# Reading a minibinder's interface with a HAD hydrolase

The target is a HAD hydrolase family protein from the Bacteroidota/Chlorobiota group, possibly just one domain of it.

Target sequence: MKKTLTSRLKKIKLLVSDVDGVLTDGGAYYSDNGLHLKKFNIRDGMGMVLLRKAGYKLAIVTTEKTKLVELRAQRIGVDDLAQGIVSKVEAVEELMKKYSLTWEEVAFIGDDINDLPVLKKVGFAACPADGTVINRKAAHYVTEADGGHGCVREVCDLLLSLHYKGAAITELWLRK

Starting minibinder, 65 residues: MRPKELIKLYDPEEIKILVEAYRRYGDEDLESAYRFLEKKGANDELEVLFYLVRVYMRRERERRQ

The predicted pose of the binder on its target:
């Protein structure tokens, strides 16, 4: 265990994010007709778009299956969306097979106990500031931002910091 | 680990240089900050570490306000 943060980050090719408690603050609005709303943070979206433009693969995995998440994934332009999954480890293993990746090349952001098995396997594990104690202890990085309040953006910026400085990040955004 | 804890794993002399870069340029002029850091001979991990320092310093400013 003598790996530096930078050495872990340099190996990453795929970022996988959970939805509830990571891209959202964990809030969901229900009625008798089911789930109506999720609130996403636009800064997370910008960070993910920049990361994709930088050549990273992006995936969202979630136990729920909703049109809301599908629309959000489409707007960001993620490479993969896995909804309705039971095992996040297995979902990530399928992505690893698809892209010929090792665990050391995968980053995962997860906030709760159902993410713990995958957090313990990935090369870079992150947890939001308001994630569970056990996940925060298992993660390599605990963001300063809470879920739904820019924690995904913070991880995106961390990865981008390897490659882009100031004005160069603006040039990345303008790239087609 | 949080950014504060991760920073403590690094050479205090490098952290001082990064803090000085942040104090001079903040988040507003990163290109000048990186030119300053390159002139000081900071290493390859500089970019990640400077990001951590910026996150920590921003959080401390917000906490004090």
């Amino acid at each position: 265990m003598k790996k530096t943060l930078t050495s872990r980050l340099k190996k990453i090719k795929l970022l996988v994010s959970d939805v509830d408690g990571v891209l959202t603050d964990g809030g969901a609005y229900y009625s008798d007709n089911g789930l109506h709303l999720k609130k996403f943070n636009i800064r997370d979206g910008m960070g993910m778009v920049l990361l994709r433009k930088a050549g990273y693969k992006l995936a969202i995995v979630t136990t729920e299956k909703t049109k809301l998440v599908e629309l959000r994934a489409q707007r960001i332009g993620v490479d993969d969306l896995a909804q309705g999954i039971v095992s996040k480890v297995e979902a990530v293993e399928e992505l690893m097979k698809k892209y010929s990746l090792t665990w050391e090349e995968v980053a995962f952001i997860g906030d709760d106990i159902n993410d713990l098995p995958v957090l313990k396997k990935v090369g870079f594990a992150a947890c939001p500031a308001d994630g569970t104690v056990i996940n925060r202890k298992a993660a390599h990085y605990v963001t300063e931002a809470d879920g739904g309040h820019g924690c995904v953006r913070e991880v995106c910026d961390l990865l981008l910091s390897l490659h882009y400085k100031g004005a160069a990040i603006t040039e990345l955004w303008l790239r087609k | 680990m949080r950014p504060k804890e991760l920073i403590k794993l690094y050479d205090p002399e490098e952290i001082k240089i990064l803090v000085e870069a942040y104090r001079r340029y903040g988040d507003e002029d990163l290109e000048s900050a990186y030119r300053f850091l390159e002139k000081k001979g900071a290493n390859d991990e500089l970019e990640v570490l400077f990001y951590l320092v910026r996150v920590y310093m921003r959080r401390e400013r917000e906490r004090r306000q």

The structures and outcomes here come from a prediction model's picture of the interface, not from experiments.

The binder lays helix 4 across the target, with Val48, Tyr51 and Leu52 against a patch that includes target Leu5, Leu9, Tyr141, Leu158 and Leu162. Its N-terminus hydrogen-bonds to the target loop around His140, while its helix 3 meets target Lys165 and Gly166. Each design mutates the running best, initially this starting binder.

## 1. Glu31Lys

Problem: Binder Glu31, in helix 3, grazes target Gly166 and Ala167. What does reversing its charge do?

Solution: Predicted binding is much weaker, and the model cannot place the binder confidently. Such light contacts don't explain the size of the loss.

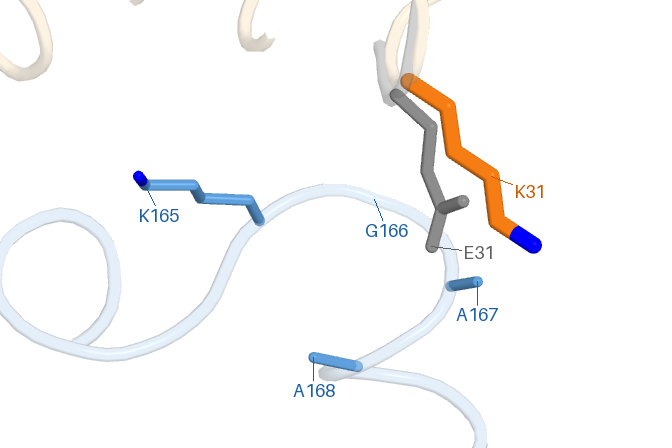
Glu31Lys overlaid on the earlier pose near target Lys165 to Ala168, with the old side chain gray, the new one orange and target residues blue. Here and below, any dashes link polar atoms that lie close in one sampled model; the text counts only contacts that most of the models share.

## 2. Tyr10Phe

Problem: Tyr10, in a binder loop, brushes target Thr4, Leu5 and Thr6. Does its hydroxyl matter?

Solution: The modelled interface deteriorates sharply, leaving no reliable pose. The hydroxyl had no evident hydrogen bond to the target, so the cause is unclear.

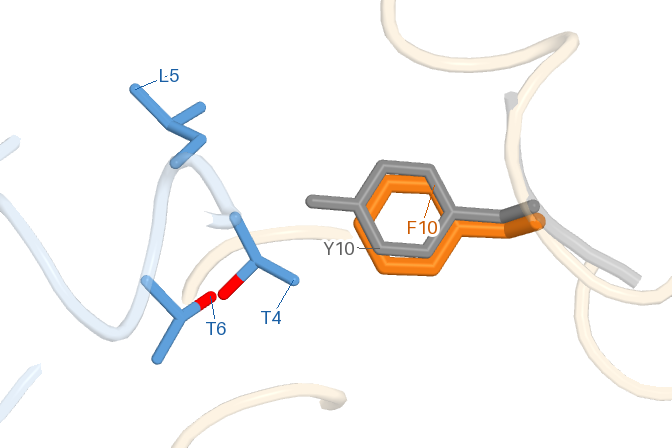
Tyr10Phe beside target Thr4, Leu5 and Thr6.

## 3. Tyr34Phe

Problem: Tyr34, in binder helix 3, rests on target Lys165. What happens without this hydroxyl?

Solution: Predicted binding is essentially unchanged, so the starting design stays. Phe34 still lies against Lys165, suggesting that the ring provides the contact.

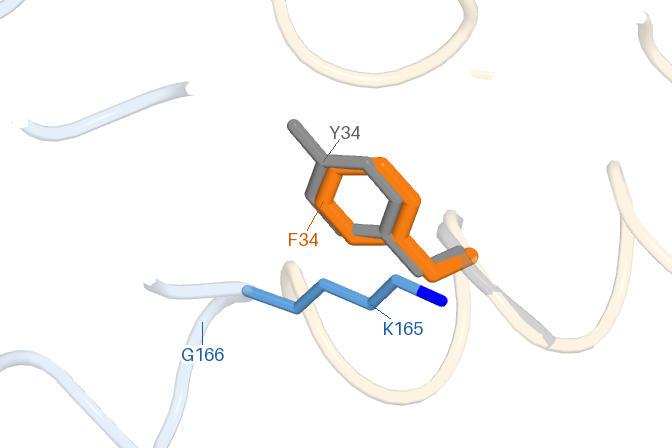
Tyr34Phe with target Lys165 and Gly166.

## 4. Met1Gln

Problem: Binder Met1 makes backbone hydrogen bonds with the backbone of target His140 and Val142. Can a polar side chain serve here?

Solution: The mutation is computed to be strongly unfavorable, and no convincing pose emerges. Glutamine has the same backbone groups, so those bonds alone don't account for it.

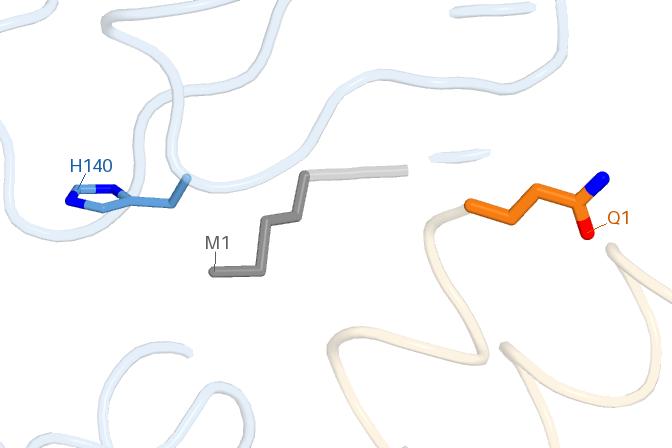
Met1Gln overlaid on the earlier pose beside target His140.

## 5. Leu9Glu and Glu47Ser

Problem: Leu9, in binder helix 1, has no lasting target contact, while Glu47, in helix 4, forms a salt bridge with target Lys165. How does changing both turn out?

Solution: The modelled interface improves, making this the running best. Glu9 has no steady partner, and Ser47 still touches Lys165. Binder Asp44 gains a salt bridge with target Lys10, and binder Glu45 a hydrogen bond to target Thr6. A smaller residue 47 may let helix 4 settle, but neither mutation is tested alone.

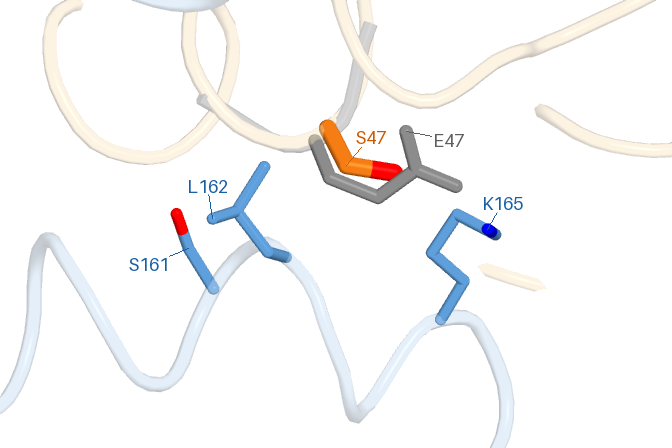
Glu47Ser near target Ser161, Leu162 and Lys165.

## 6. Leu52Asp

Problem: Leu52, in binder helix 4, nestles against target Leu5 and Tyr141. How does an acid fare there?

Solution: This design is expected to be a far weaker binder, with no dependable pose. A carboxylate among these largely nonpolar neighbors would probably give up water without finding a compensating charge.

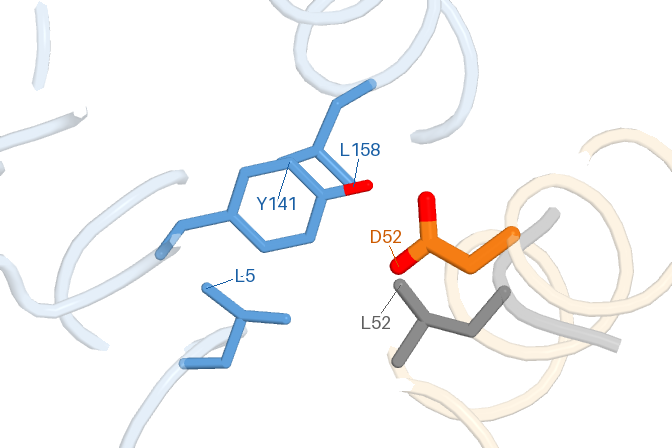
Leu52Asp overlaid on the earlier pose among target Leu5, Tyr141 and Leu158.

## 7. Ala42Met

Problem: Ala42 sits in the binder loop before helix 4, without a steady target contact. What does a longer side chain do?

Solution: Predicted binding is stronger, and Met42 joins the running best. It has no consistent target contact itself, but binder Tyr34 now meets target Tyr164, binder Asp44 packs against target Lys10, and binder Ser47 hydrogen-bonds to the backbone of target Ser161. The effect seems indirect, perhaps through the loop's shape.

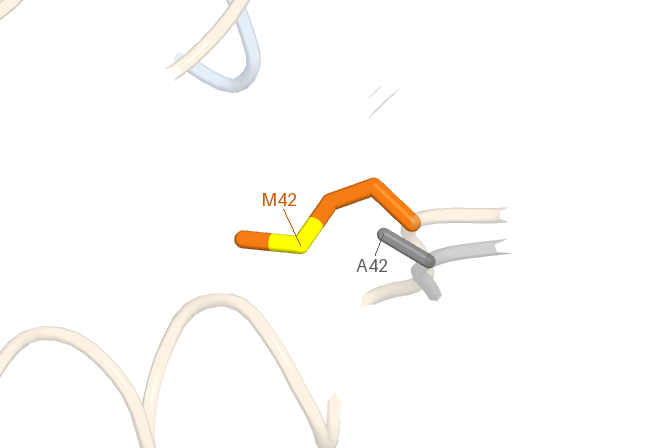
Ala42Met, with no target residue near enough to draw.

## 8. Tyr10Phe

Problem: Binder Tyr10 now only skims target Thr6. What does removing its hydroxyl do in this setting?

Solution: The modelled interface holds about level, and the running best stands. Phe10 makes no regular target contact. Given design 2, the hydroxyl's importance appears to depend on the rest of the binder.

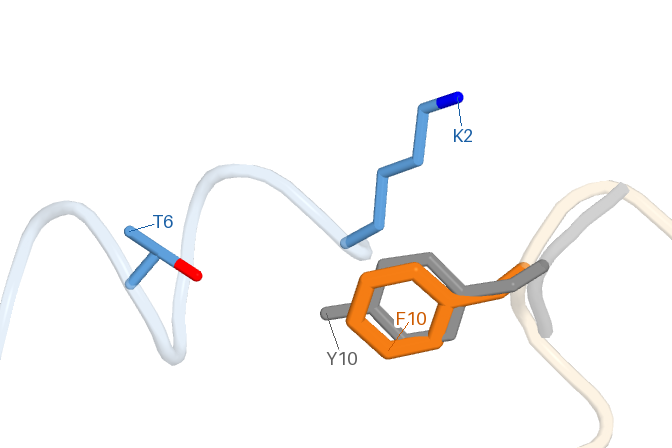
Tyr10Phe near target Lys2 and Thr6.

## 9. Tyr34Glu and Glu45Asn

Problem: Binder Tyr34 leans on target Tyr164, and Glu45, in binder helix 4, hydrogen-bonds to target Thr6. What comes of replacing both?

Solution: The pair is computed to be unfavorable. Glu34 contacts target Lys165 and hydrogen-bonds to the Gly166 backbone, while Asn45 merely grazes target Lys10. Binder Asp44 also loses its salt bridge to Lys10. Losing either the aromatic contact or the Thr6 bond could be responsible.

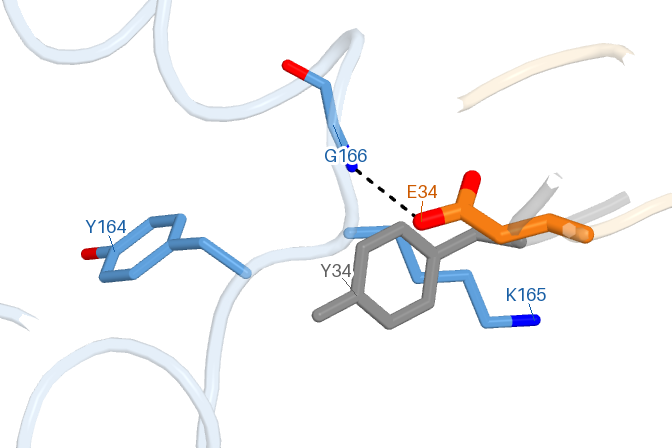
Tyr34Glu beside target Tyr164, Lys165 and Gly166.

## 10. Glu9Arg

Problem: Binder Glu9 lightly touches target Lys2. Does the sign of its charge matter?

Solution: Predicted binding hardly moves, and Glu9 stays. Arg9 finds no steady target partner, which suggests that this peripheral position tolerates either charge.

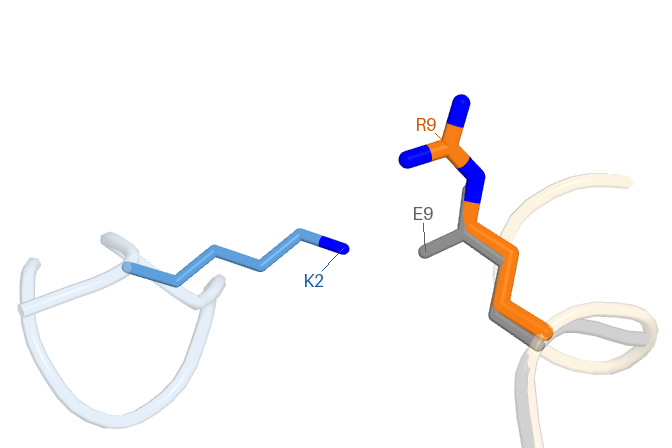
Glu9Arg near target Lys2.

## 11. Asn43Glu and Ser47Arg

Problem: Binder loop residue Asn43 brushes target Lys165, which binder Ser47 also touches while bonding to the target's Ser161 backbone. How do charged replacements fare?

Solution: The modelled interface deteriorates. Glu43 has no stable target contact, Arg47 touches Ser161 and Lys165 without the hydrogen bond, and binder Asp44 loses a salt bridge to Lys165. A bulky cation may fit poorly beside that lysine, though Glu43 could share the blame.

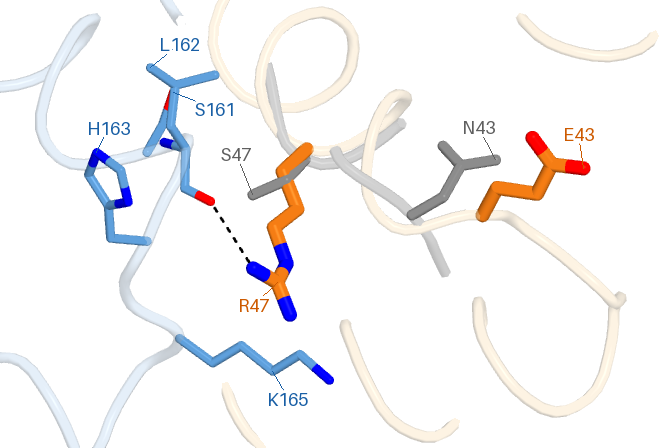
Ser47Arg and Asn43Glu near target Ser161, Leu162, His163 and Lys165.

## 12. Leu18Ala

Problem: Leu18, in binder helix 2, makes no sustained contact with the target. What follows from trimming it?

Solution: The result is expected to be a stronger binder and becomes the running best. Ala18 also stays off the target, while binder Leu6 gains contact with target Leu5 and binder Glu31 leaves target Ala168. The binder's helices may repack a little, but the contacts offer no direct explanation.

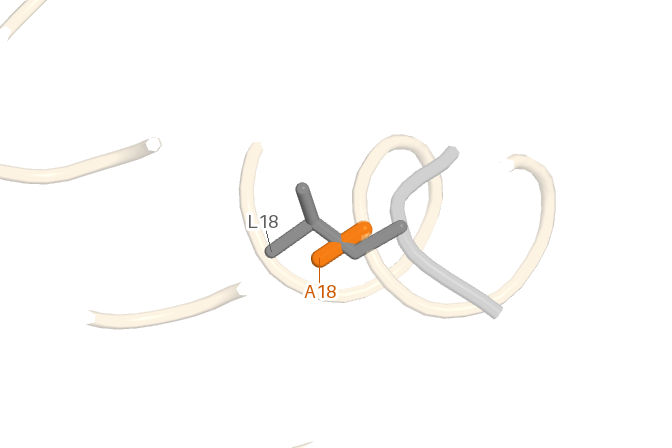
Leu18Ala, with no target residue within drawing range.

## 13. Arg59Phe

Problem: Arg59, late in binder helix 4, lies against target Glu144. How does an aromatic ring compare?

Solution: The swap is computed to be roughly neutral and is not kept. Phe59 covers target Glu144 and Ala145, so packing may serve about as well as positive charge here.

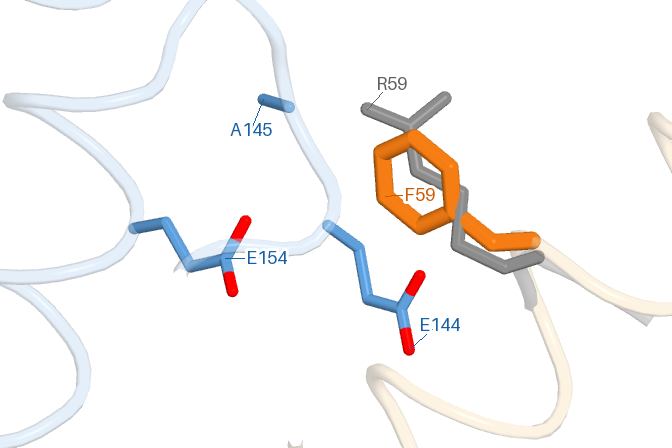
Arg59Phe with target Glu144, Ala145 and Glu154.

## 14. Glu31Asp and Val48Ala

Problem: Binder Glu31 touches target Ala167, and binder Val48 sits among target Leu5, Thr6, Leu9 and Leu162. What if both are shortened?

Solution: Predicted binding is weaker. Asp31 just reaches target Ile169, and Ala48 only skims target Thr6 and Ser161. Underfilling the leucine-rich patch is a plausible cause, although the two mutations are not separated.

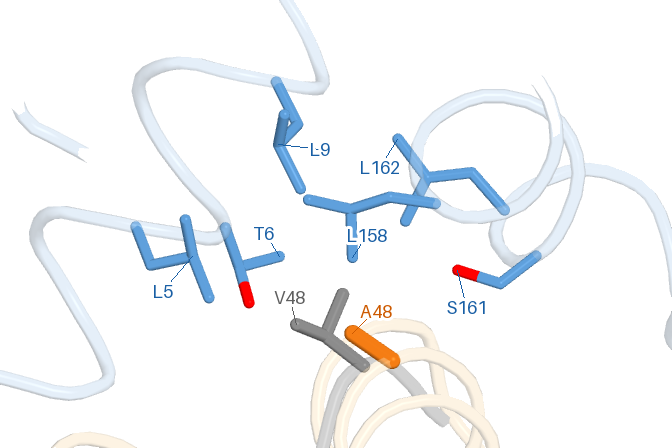
Val48Ala among target Leu5, Thr6, Leu9, Leu158, Ser161 and Leu162.

## 15. Tyr34Lys and Tyr51Gly

Problem: Binder Tyr34 contacts target Lys165 and Gly166. Binder Tyr51 covers target Asp157, Leu158 and Ser161 and hydrogen-bonds to the Glu154 backbone. What happens when both rings go?

Solution: The combination is expected to be a weaker binder. Lys34 touches target Tyr164 and Lys165 and bonds to the Tyr164 backbone, but Gly51 retains only a faint contact with Leu158. Glycine removes a broad surface and may loosen helix 4, though Lys34 could contribute too.

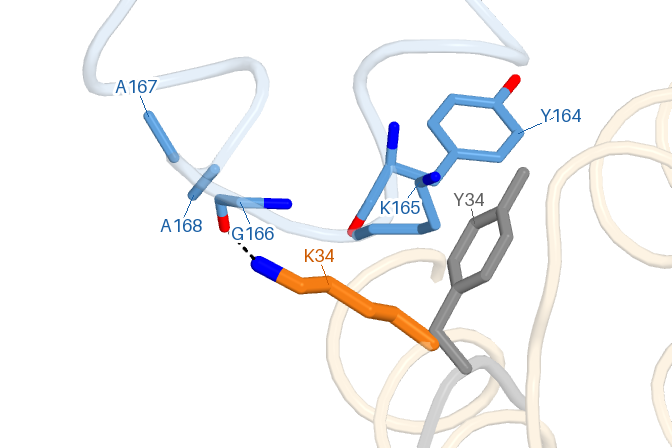
Tyr34Lys beside target Tyr164 to Ala168.

## 16. Leu52Ile

Problem: Binder Leu52 still rests on target Leu5 and Tyr141. Does the position of its branch matter?

Solution: The modelled interface is about as good as before, and Leu52 remains. Ile52 shifts onto target Leu158. Together with design 6, this suggests that nonpolar character matters more than exact shape.

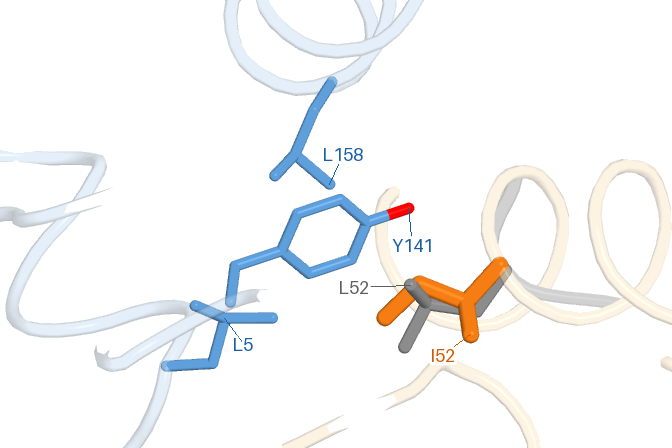
Leu52Ile among target Leu5, Tyr141 and Leu158.

## 17. Glu31Lys

Problem: Binder Glu31 lies against target Ala167. What does the charge reversal do on the present running best?

Solution: Predicted binding is stronger, and Lys31 is kept. It has no steady target contact, but binder Leu30 and Tyr34 gain target Leu174, and binder Met42 reaches target Tyr164. This end of the target may be settling differently against helix 3. The contrast with design 1 implies that the benefit depends on earlier mutations.

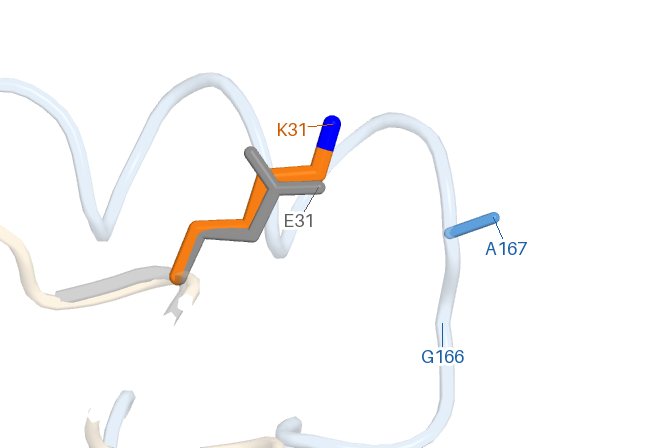
Glu31Lys near target Gly166 and Ala167.

## What this target wants

Design 17 is the overall best, carrying Leu9Glu, Leu18Ala, Glu31Lys, Ala42Met and Glu47Ser. Its interface is confidently modelled, and its predicted binding is much stronger than the starting design's.

Final sequence: MRPKELIKEYDPEEIKIAVEAYRRYGDEDLKSAYRFLEKKGMNDELSVLFYLVRVYMRRERERRQ

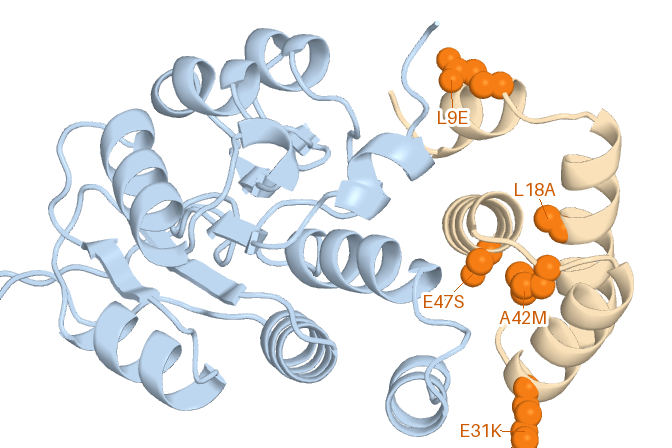
The final complex, with the target pale blue, the binder pale orange and side chains that differ from the start as orange spheres.

The predictions favor an interface built on binder helix 4: nonpolar residues at 48 and 52 for the target's leucines and Tyr141, and Tyr51 across target Leu158. Nearby, they favor binder Asp44 paired with target Lys10, Glu45 bonded to target Thr6, and a small polar residue at 47 for the target's Ser161 backbone. Support for positions 45, 47, 48 and 51 comes from paired mutations, and Asp44 is never varied.

At the edges, the preferred binder keeps Met1 beside the target's His140 loop and an aromatic residue at 34, which ends up against target Tyr164, Trp173 and Leu174. Positions 9 and 59 look tolerant. Ala18, Lys31 and Met42 appear to help at least partly indirectly, so they may not transfer to other backgrounds.

The clearest things to avoid are an acid at binder position 52 and glutamine at position 1. With less certainty, the predictions also disfavor shrinking 48 or 51, placing arginine at 47, and trading the ring at 34 for a charge.